# Nanobody variants against a helical face of ribonuclease H

The nanobody covers a mostly helical surface of bacterial ribonuclease H, an enzyme that cleaves the RNA strand of RNA–DNA hybrids. Alanines and larger nonpolar residues line this surface, with charged side chains and loops alongside.

Target sequence: MTLPLVHIYCDGACSPNPGIGGWGSILVSPAHGHARKELSGAEPGTTNNRMELTAALMALRALKSPCQVQLFTDSQYVRNAFQEKWLDKWQRTGWKTAGRQPVQNADLWQALLEQTRVHQVSWNWVRGHSGHVENERADAMAVAARLALAAKLGR

Starting nanobody sequence: QVQLQESGGGLVQPGGSLRLSCAASGFTLSKHNTYWVRQAPGEGREWVSVITKKTGLKYYADSVKGRFTIARDNVKNTLYLLMDSLKSDDTAVYYCAAEAYNIREGEIETHWGQGTQVTVSS

Co-folded model of the target and the binder:
């Protein structure tokens, strides 16, 4: 049985880094008349990498049942974690570095891996500012969310 | 010298319209995220709308979607906020802002205008 296909486009932004960050995610279901859902949020005291992970995680959590997911991100951090097998190593080491410190963003990585056990996720790395319309829109959503929080905080 | 100067505020009846302008000098607006923020009496600041530097995409707070339009005139180096179907809740001082990276990597410097008062009477 073929799982429903969903395209996910996500981006995170934090400025300054560390500092106030925002994330944006767009879910598109091509088989269902291109049904579309947009999600965004912001956090104080965060980082670019945390916002990139949060965008992907929140989008996957929004799915109501198992899906086949094509996920598009321009995050080199996420790309490197998969391509250089960091996740495999971290699972074997109990999410600790060689110096026995917690792996950075282990909380988000563990939550994300849990989602990849529910959904069939294919990761697609896109170059930033390369004309991928939906990723450009996710970036703008992340910027808007970050600016909204900054205004609320008097920044 | 970098300056942002708002104009076009005033008193308007509910349901009315206004166009706010923000003239920039000393820098090029289109190279920056440029946006509007408002502050009602006794309240915190509320972000209203942005037009992004990268792609010129426009985004709006839920409270103003469908009623407000942000626009940029690159020839006049001016940011606009077209406000339609105004409500008493829109009463605020409106500020334009631009984000610019300074000479330090990763640091944003925000340039603010002086603000223009919008009052929606009822």

All structures and outcomes here are computed predictions, not measurements. Residues are numbered sequentially along each chain rather than by an antibody scheme. Edits always refer to the binder, and each variant is built on the running best, initially the starting design.

## CDR2 and CDR3 along the helix

The first variant is L57F+E99Y. Binder Leu57, in CDR2, rests against target Glu136, Arg137 and Ala140, while Glu99, in CDR3, forms a salt bridge with target Arg146 and touches Leu147. Computed against the running best, the pair is strongly negative for binding. No reliable pose emerges. Loss of the charge pair or added aromatic bulk could be responsible.

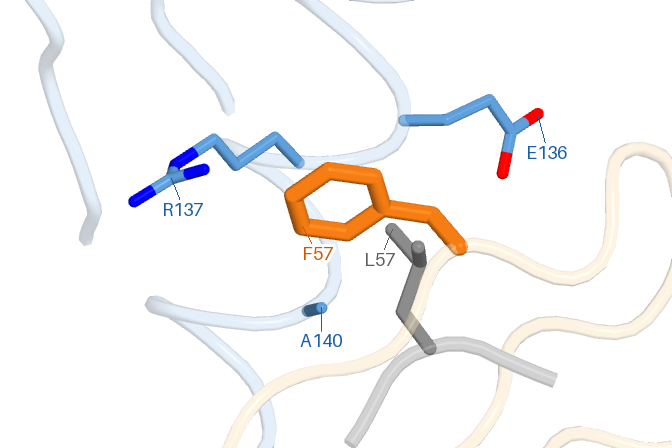
L57F beside target Glu136, Arg137 and Ala140, with the old side chain gray, the new one orange and target residues blue. Dashes in these pictures mark polar contacts in a single prediction; only those that persist from model to model count as bonds in the text.

In T52F+K54T, the original Thr52 contacts target Ala140, and Lys54 lies against target His129 while pairing with Asp139. Introducing these edits is predicted to lower binding sharply. The binder cannot be placed with confidence, perhaps because phenylalanine crowds the helix or threonine cannot replace the lysine's charge.

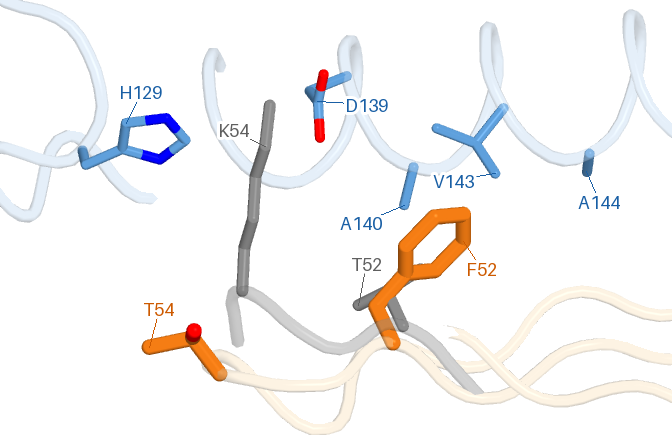
T52F+K54T laid onto the earlier pose, near target His129, Asp139, Ala140 and Val143.

Y59I+E99V replaces Tyr59, which hydrogen-bonds to target Glu38 and covers Met141 and Ala144, along with Glu99, the partner of target Arg146. The prediction is a far worse binder. Its pose is uncertain, and although the Arg146 pairing is again removed, the missing tyrosine may also matter.

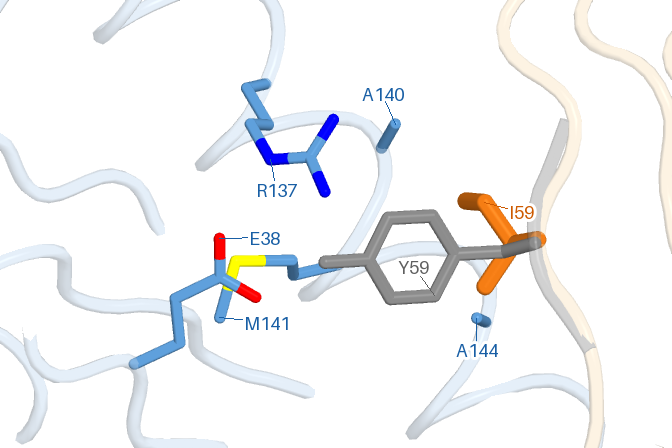
Y59I superimposed on the earlier pose, near target Glu38, Met141 and Ala144.

T55G+K58A alters Thr55, which leans on target Glu136, and Lys58, which has no stable target contact. Relative to the running best, the pair greatly strengthens the modelled association and is carried forward. Gly55 only grazes Glu136, but binder Lys54 now forms salt bridges with target Asp11 and Asp74. Glycine may give CDR2 the room or flexibility to bring that lysine to both carboxylates, though a contribution from K58A cannot be excluded.

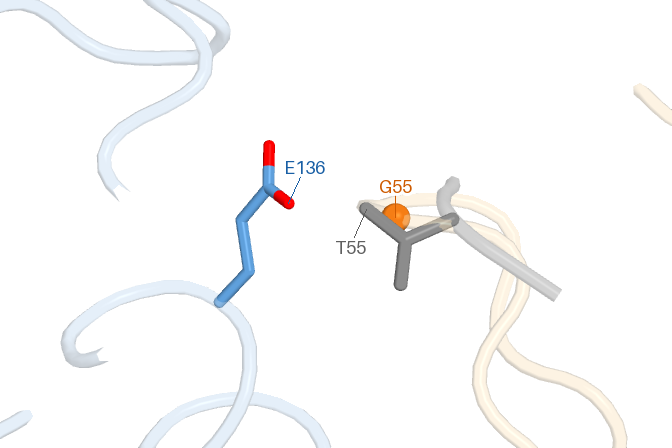
T55G beside target Glu136.

## The acidic patch and the Ser15 loop

G55R+I108L changes the glycine next to target Glu136 and CDR3 Ile108, which contacts target Ser15. Against the running best, the computed effect is strongly negative for binding. No dependable pose is found. Arginine might seem to complement Glu136, but its bulk may disturb CDR2, and the leucine's role is unresolved.

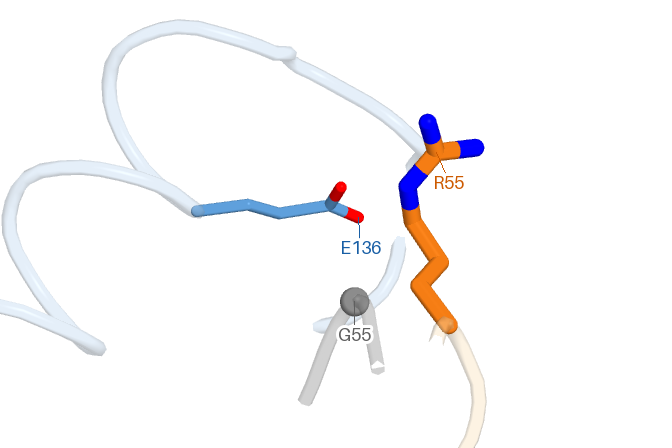
G55R laid onto the earlier pose beside target Glu136.

T52V+L57H edits Thr52, now against target Ala140 and Val143, and Leu57, which spans target Glu136, Arg137 and Ala140. Introducing the pair is expected to leave binding about the same, and it is not kept. Val52, similar in shape to threonine, retains both contacts. His57 gives up Arg137 and Ala140 but hydrogen-bonds to Glu136, possibly an even trade.

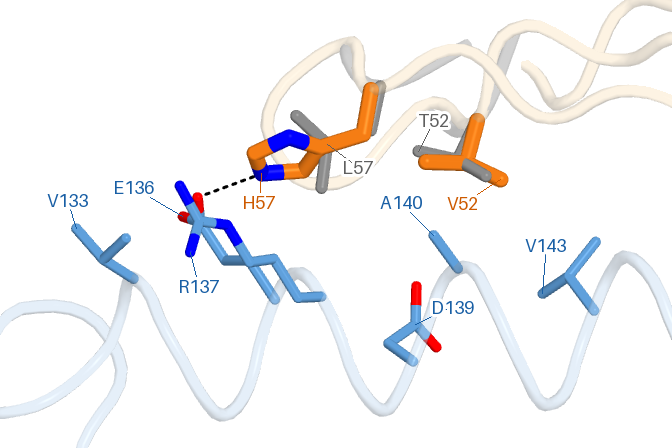
T52V+L57H near target Glu136, Arg137, Ala140 and Val143.

G55E+I108L again replaces the binder residues beside target Glu136 and Ser15. The modelled result is a much worse binder. Leu108 still contacts Ser15, whereas Glu55 brings a negative charge close to Glu136, and binder Lys54 loses both salt bridges. Repulsion and a displaced lysine are plausible causes, although I108L is present in both this variant and the arginine one.

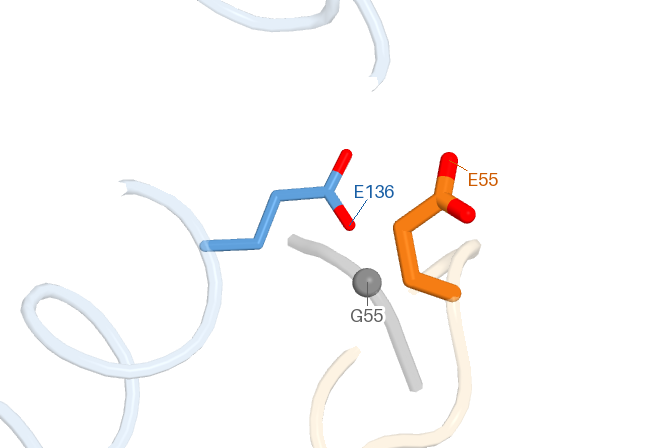
G55E beside target Glu136.

T52N+L57I replaces the threonine on target Ala140 and Val143 and the leucine on target Glu136, Arg137 and Ala140. The predicted association is essentially unaltered, so the running best stands. Ile57 preserves the leucine's contacts. Asn52 keeps Ala140 and loses Val143, while hydrogen-bonding to target Asp139 and the Glu136 backbone. These bonds may merely offset the lost packing and the cost of removing water from an amide.

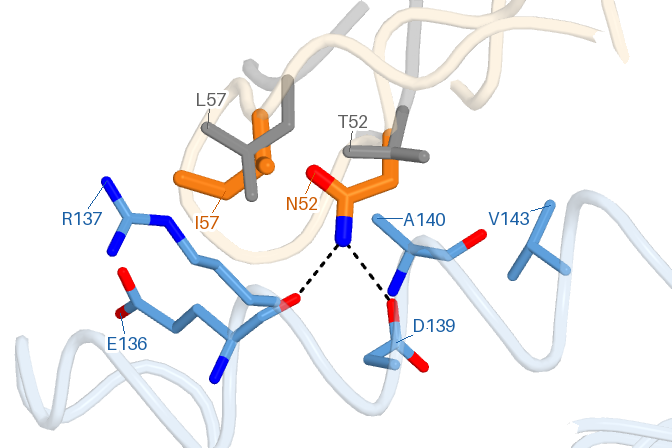
T52N+L57I near target Glu136, Arg137, Asp139 and Ala140.

K54H+L57E exchanges Lys54, which bridges to target Asp11 and Asp74, and Leu57, which lies over target Glu136, Arg137 and Ala140. In the computed comparison, this is heavily negative for binding. The pose is unresolved. Histidine is shorter than lysine and mostly neutral, and glutamate adds negative charge near Glu136, so either could suit this acidic region poorly.

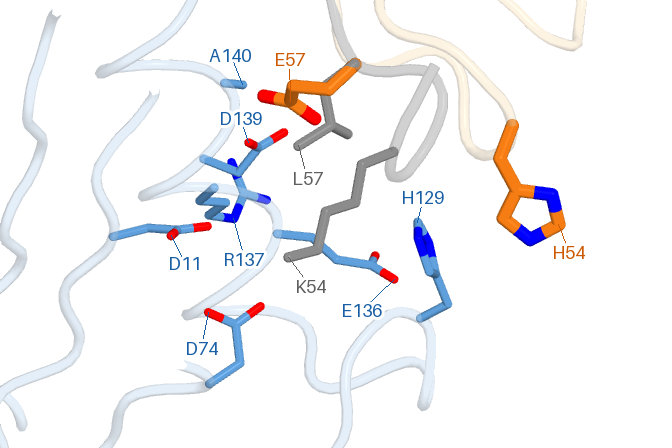
K54H+L57E laid onto the earlier pose, near target Asp11, Asp74, Glu136 and Asp139.

## The middle of the helix and the interface rim

Y59V+E99D shortens Tyr59, now on target Ala140, Met141 and Ala144, and Glu99, paired with target Arg146. These edits are predicted to lower binding substantially. Asp99 keeps the salt bridge, but Val59 only brushes the helix and the pose shifts. Binder Asn33 and Tyr35 gain hydrogen bonds, while packing is lost elsewhere, including that of binder Arg45 on target Ala151. The shorter side chains may be unable to reach their partners without unseating other contacts.

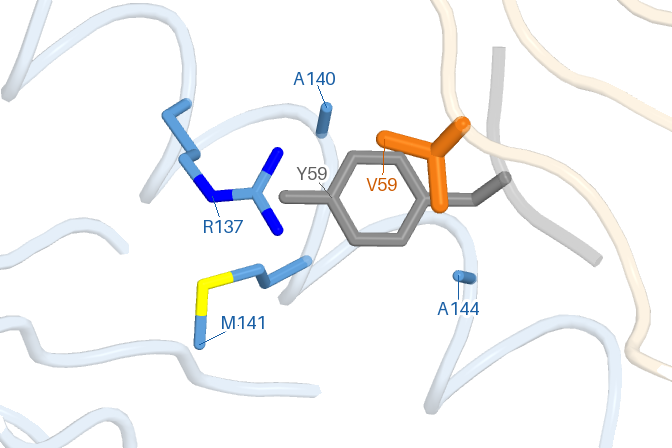
Y59V near target Arg137, Ala140, Met141 and Ala144.

S30K+I103K replaces Ser30 in CDR1 and Ile103 in CDR3, neither of which consistently touches the target. The prediction is a better binder, and both edits are carried forward. Neither lysine makes a lasting contact, so the contacts do not explain the gain. Longer-range attraction to acidic target residues is one possibility.

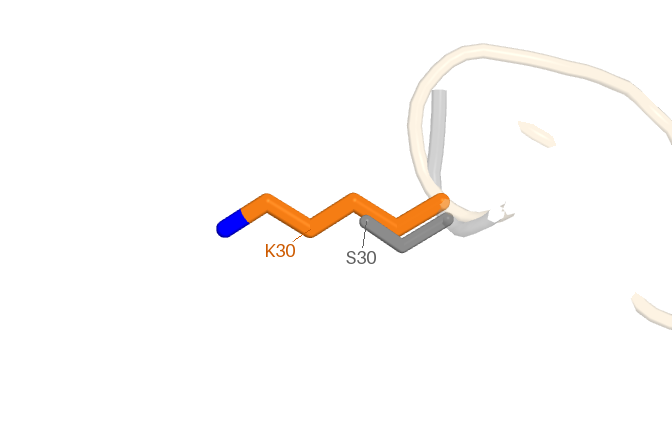
S30K, with no target residue close enough to be drawn.

L57D+I108R puts charges in place of Leu57, on target Glu136, Arg137 and Ala140, and Ile108, on target Ser15. Relative to the running best, the pair greatly weakens the computed association. No trustworthy pose results. Aspartate may be repelled by Glu136, and arginine may fit poorly beside the target loop.

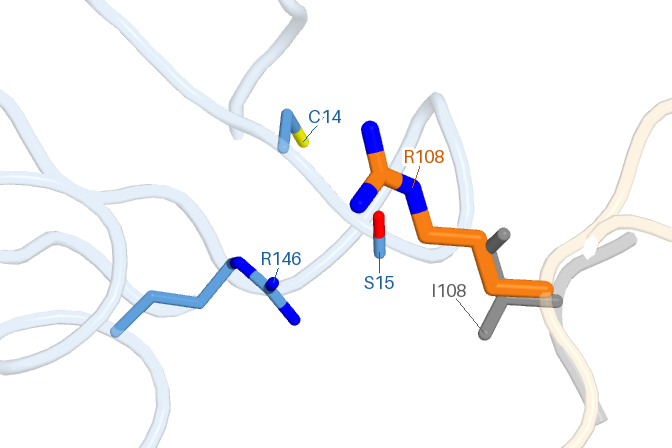
I108R superimposed on the earlier pose, near target Cys14, Ser15 and Arg146.

G55Y+L57W places aromatic rings at Gly55, which skims target Glu136, and Leu57, which also reaches Arg137 and Ala140. Introducing them is predicted to lower binding. Tyr55 contacts target Glu136 and Asp139, while Trp57 covers target Val133, Glu136 and Arg137 and hydrogen-bonds to Glu136. However, binder Lys54 loses its bridge to target Asp11 and its contact with His129, which may outweigh the added packing.

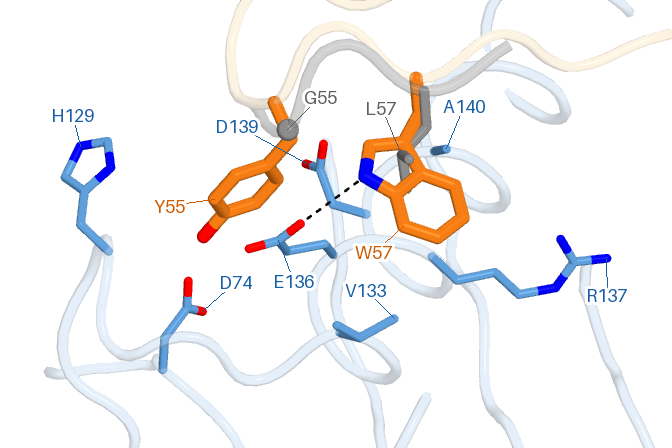
G55Y+L57W near target Val133, Glu136, Arg137 and Asp139.

## The surface around Val143 and Leu147

N33V+E99W changes CDR1 Asn33, which sits against target Val143, and Glu99, the partner of target Arg146. The computed result is a far worse binder. There is no reliable pose to inspect, as with every variant that removes the charge at position 99. This suggests that the salt bridge matters, although each of those variants carries a second edit.

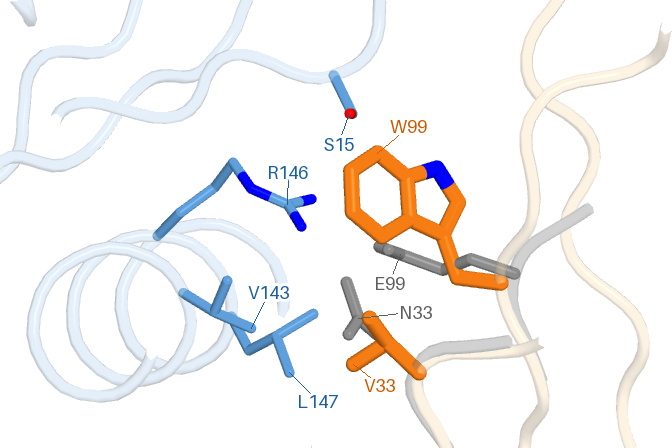
N33V+E99W laid onto the earlier pose, near target Val143, Arg146 and Leu147.

Y59L+I108V trims Tyr59, on target Ala140, Met141 and Ala144, and Ile108, on target Ser15. Relative to the running best, the pair strengthens the predicted association and is carried forward. Leu59 retains the tyrosine's partners, while Val108 scarcely reaches Ser15. Leucine may fit this nonpolar patch more neatly than tyrosine or the β-branched isoleucine and valine, but the two edits cannot be credited separately.

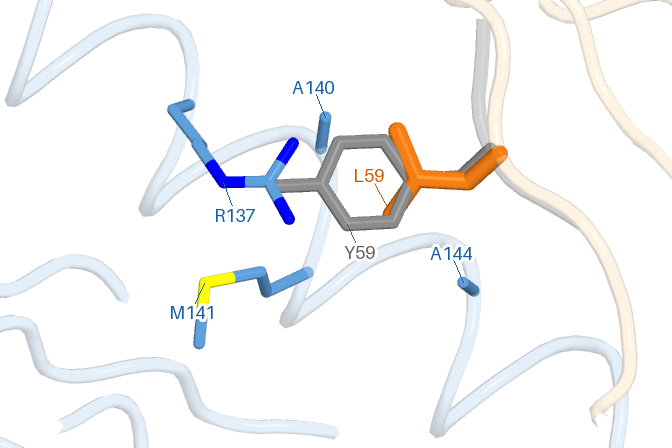
Y59L near target Ala140, Met141 and Ala144.

Y35L+L59T replaces CDR1 Tyr35, which rests on target Leu147, and Leu59, on target Ala140, Met141 and Ala144. Computed against the running best, it is strongly negative for binding. Leu35 still meets Leu147 and binder Val50 gains target Val143, but Thr59 keeps only Ala140. Reduced nonpolar coverage is a likely cause, possibly compounded by the smaller side chain at position 35.

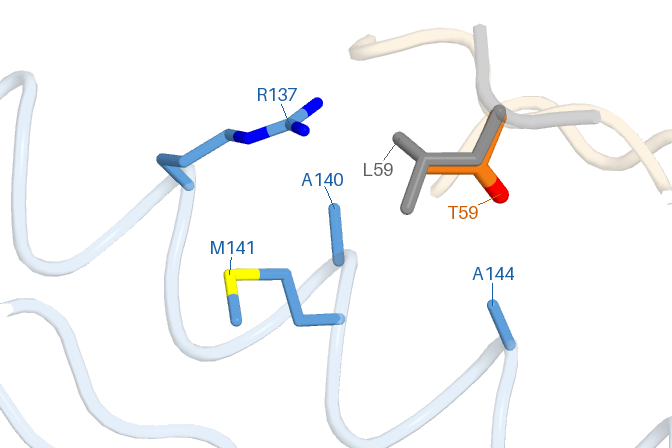
L59T near target Ala140, Met141 and Ala144.

## The whole interface

The best design overall carries S30K+T55G+K58A+Y59L+I103K+I108V. It is predicted to bind far better than the start, with a confidently modelled interface.

Final nanobody sequence: QVQLQESGGGLVQPGGSLRLSCAASGFTLKKHNTYWVRQAPGEGREWVSVITKKGGLALYADSVKGRFTIARDNVKNTLYLLMDSLKSDDTAVYYCAAEAYNKREGEVETHWGQGTQVTVSS

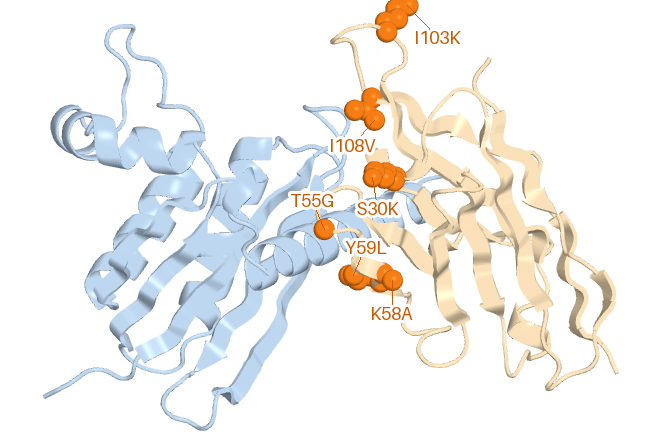
The final complex, with the target pale blue, the binder pale orange and side chains that differ from the start as orange spheres.

The predictions favor nonpolar coverage of the helix, supported by salt bridges. Binder Tyr35, Trp47 and Val50 gather around target Leu147, with framework Arg45 against target Ala151. Binder Lys54 pairs with target Asp11 and Asp74, and binder Glu99 with target Arg146.

On the binder, the favored designs have glycine at 55 and leucine at 59. Position 52 tolerates compact threonine, valine or asparagine, and position 57 accepts medium-sized leucine, isoleucine or histidine. Lysines at 30 and 103 are jointly favored without steady contact. Because all edits come in pairs, individual preferences remain inferences. With that caveat, the predictions argue against removing the charge at 54 or 99, adding a side chain at 55, placing acids or large aromatics near target Glu136, or using a β-branched residue at 59.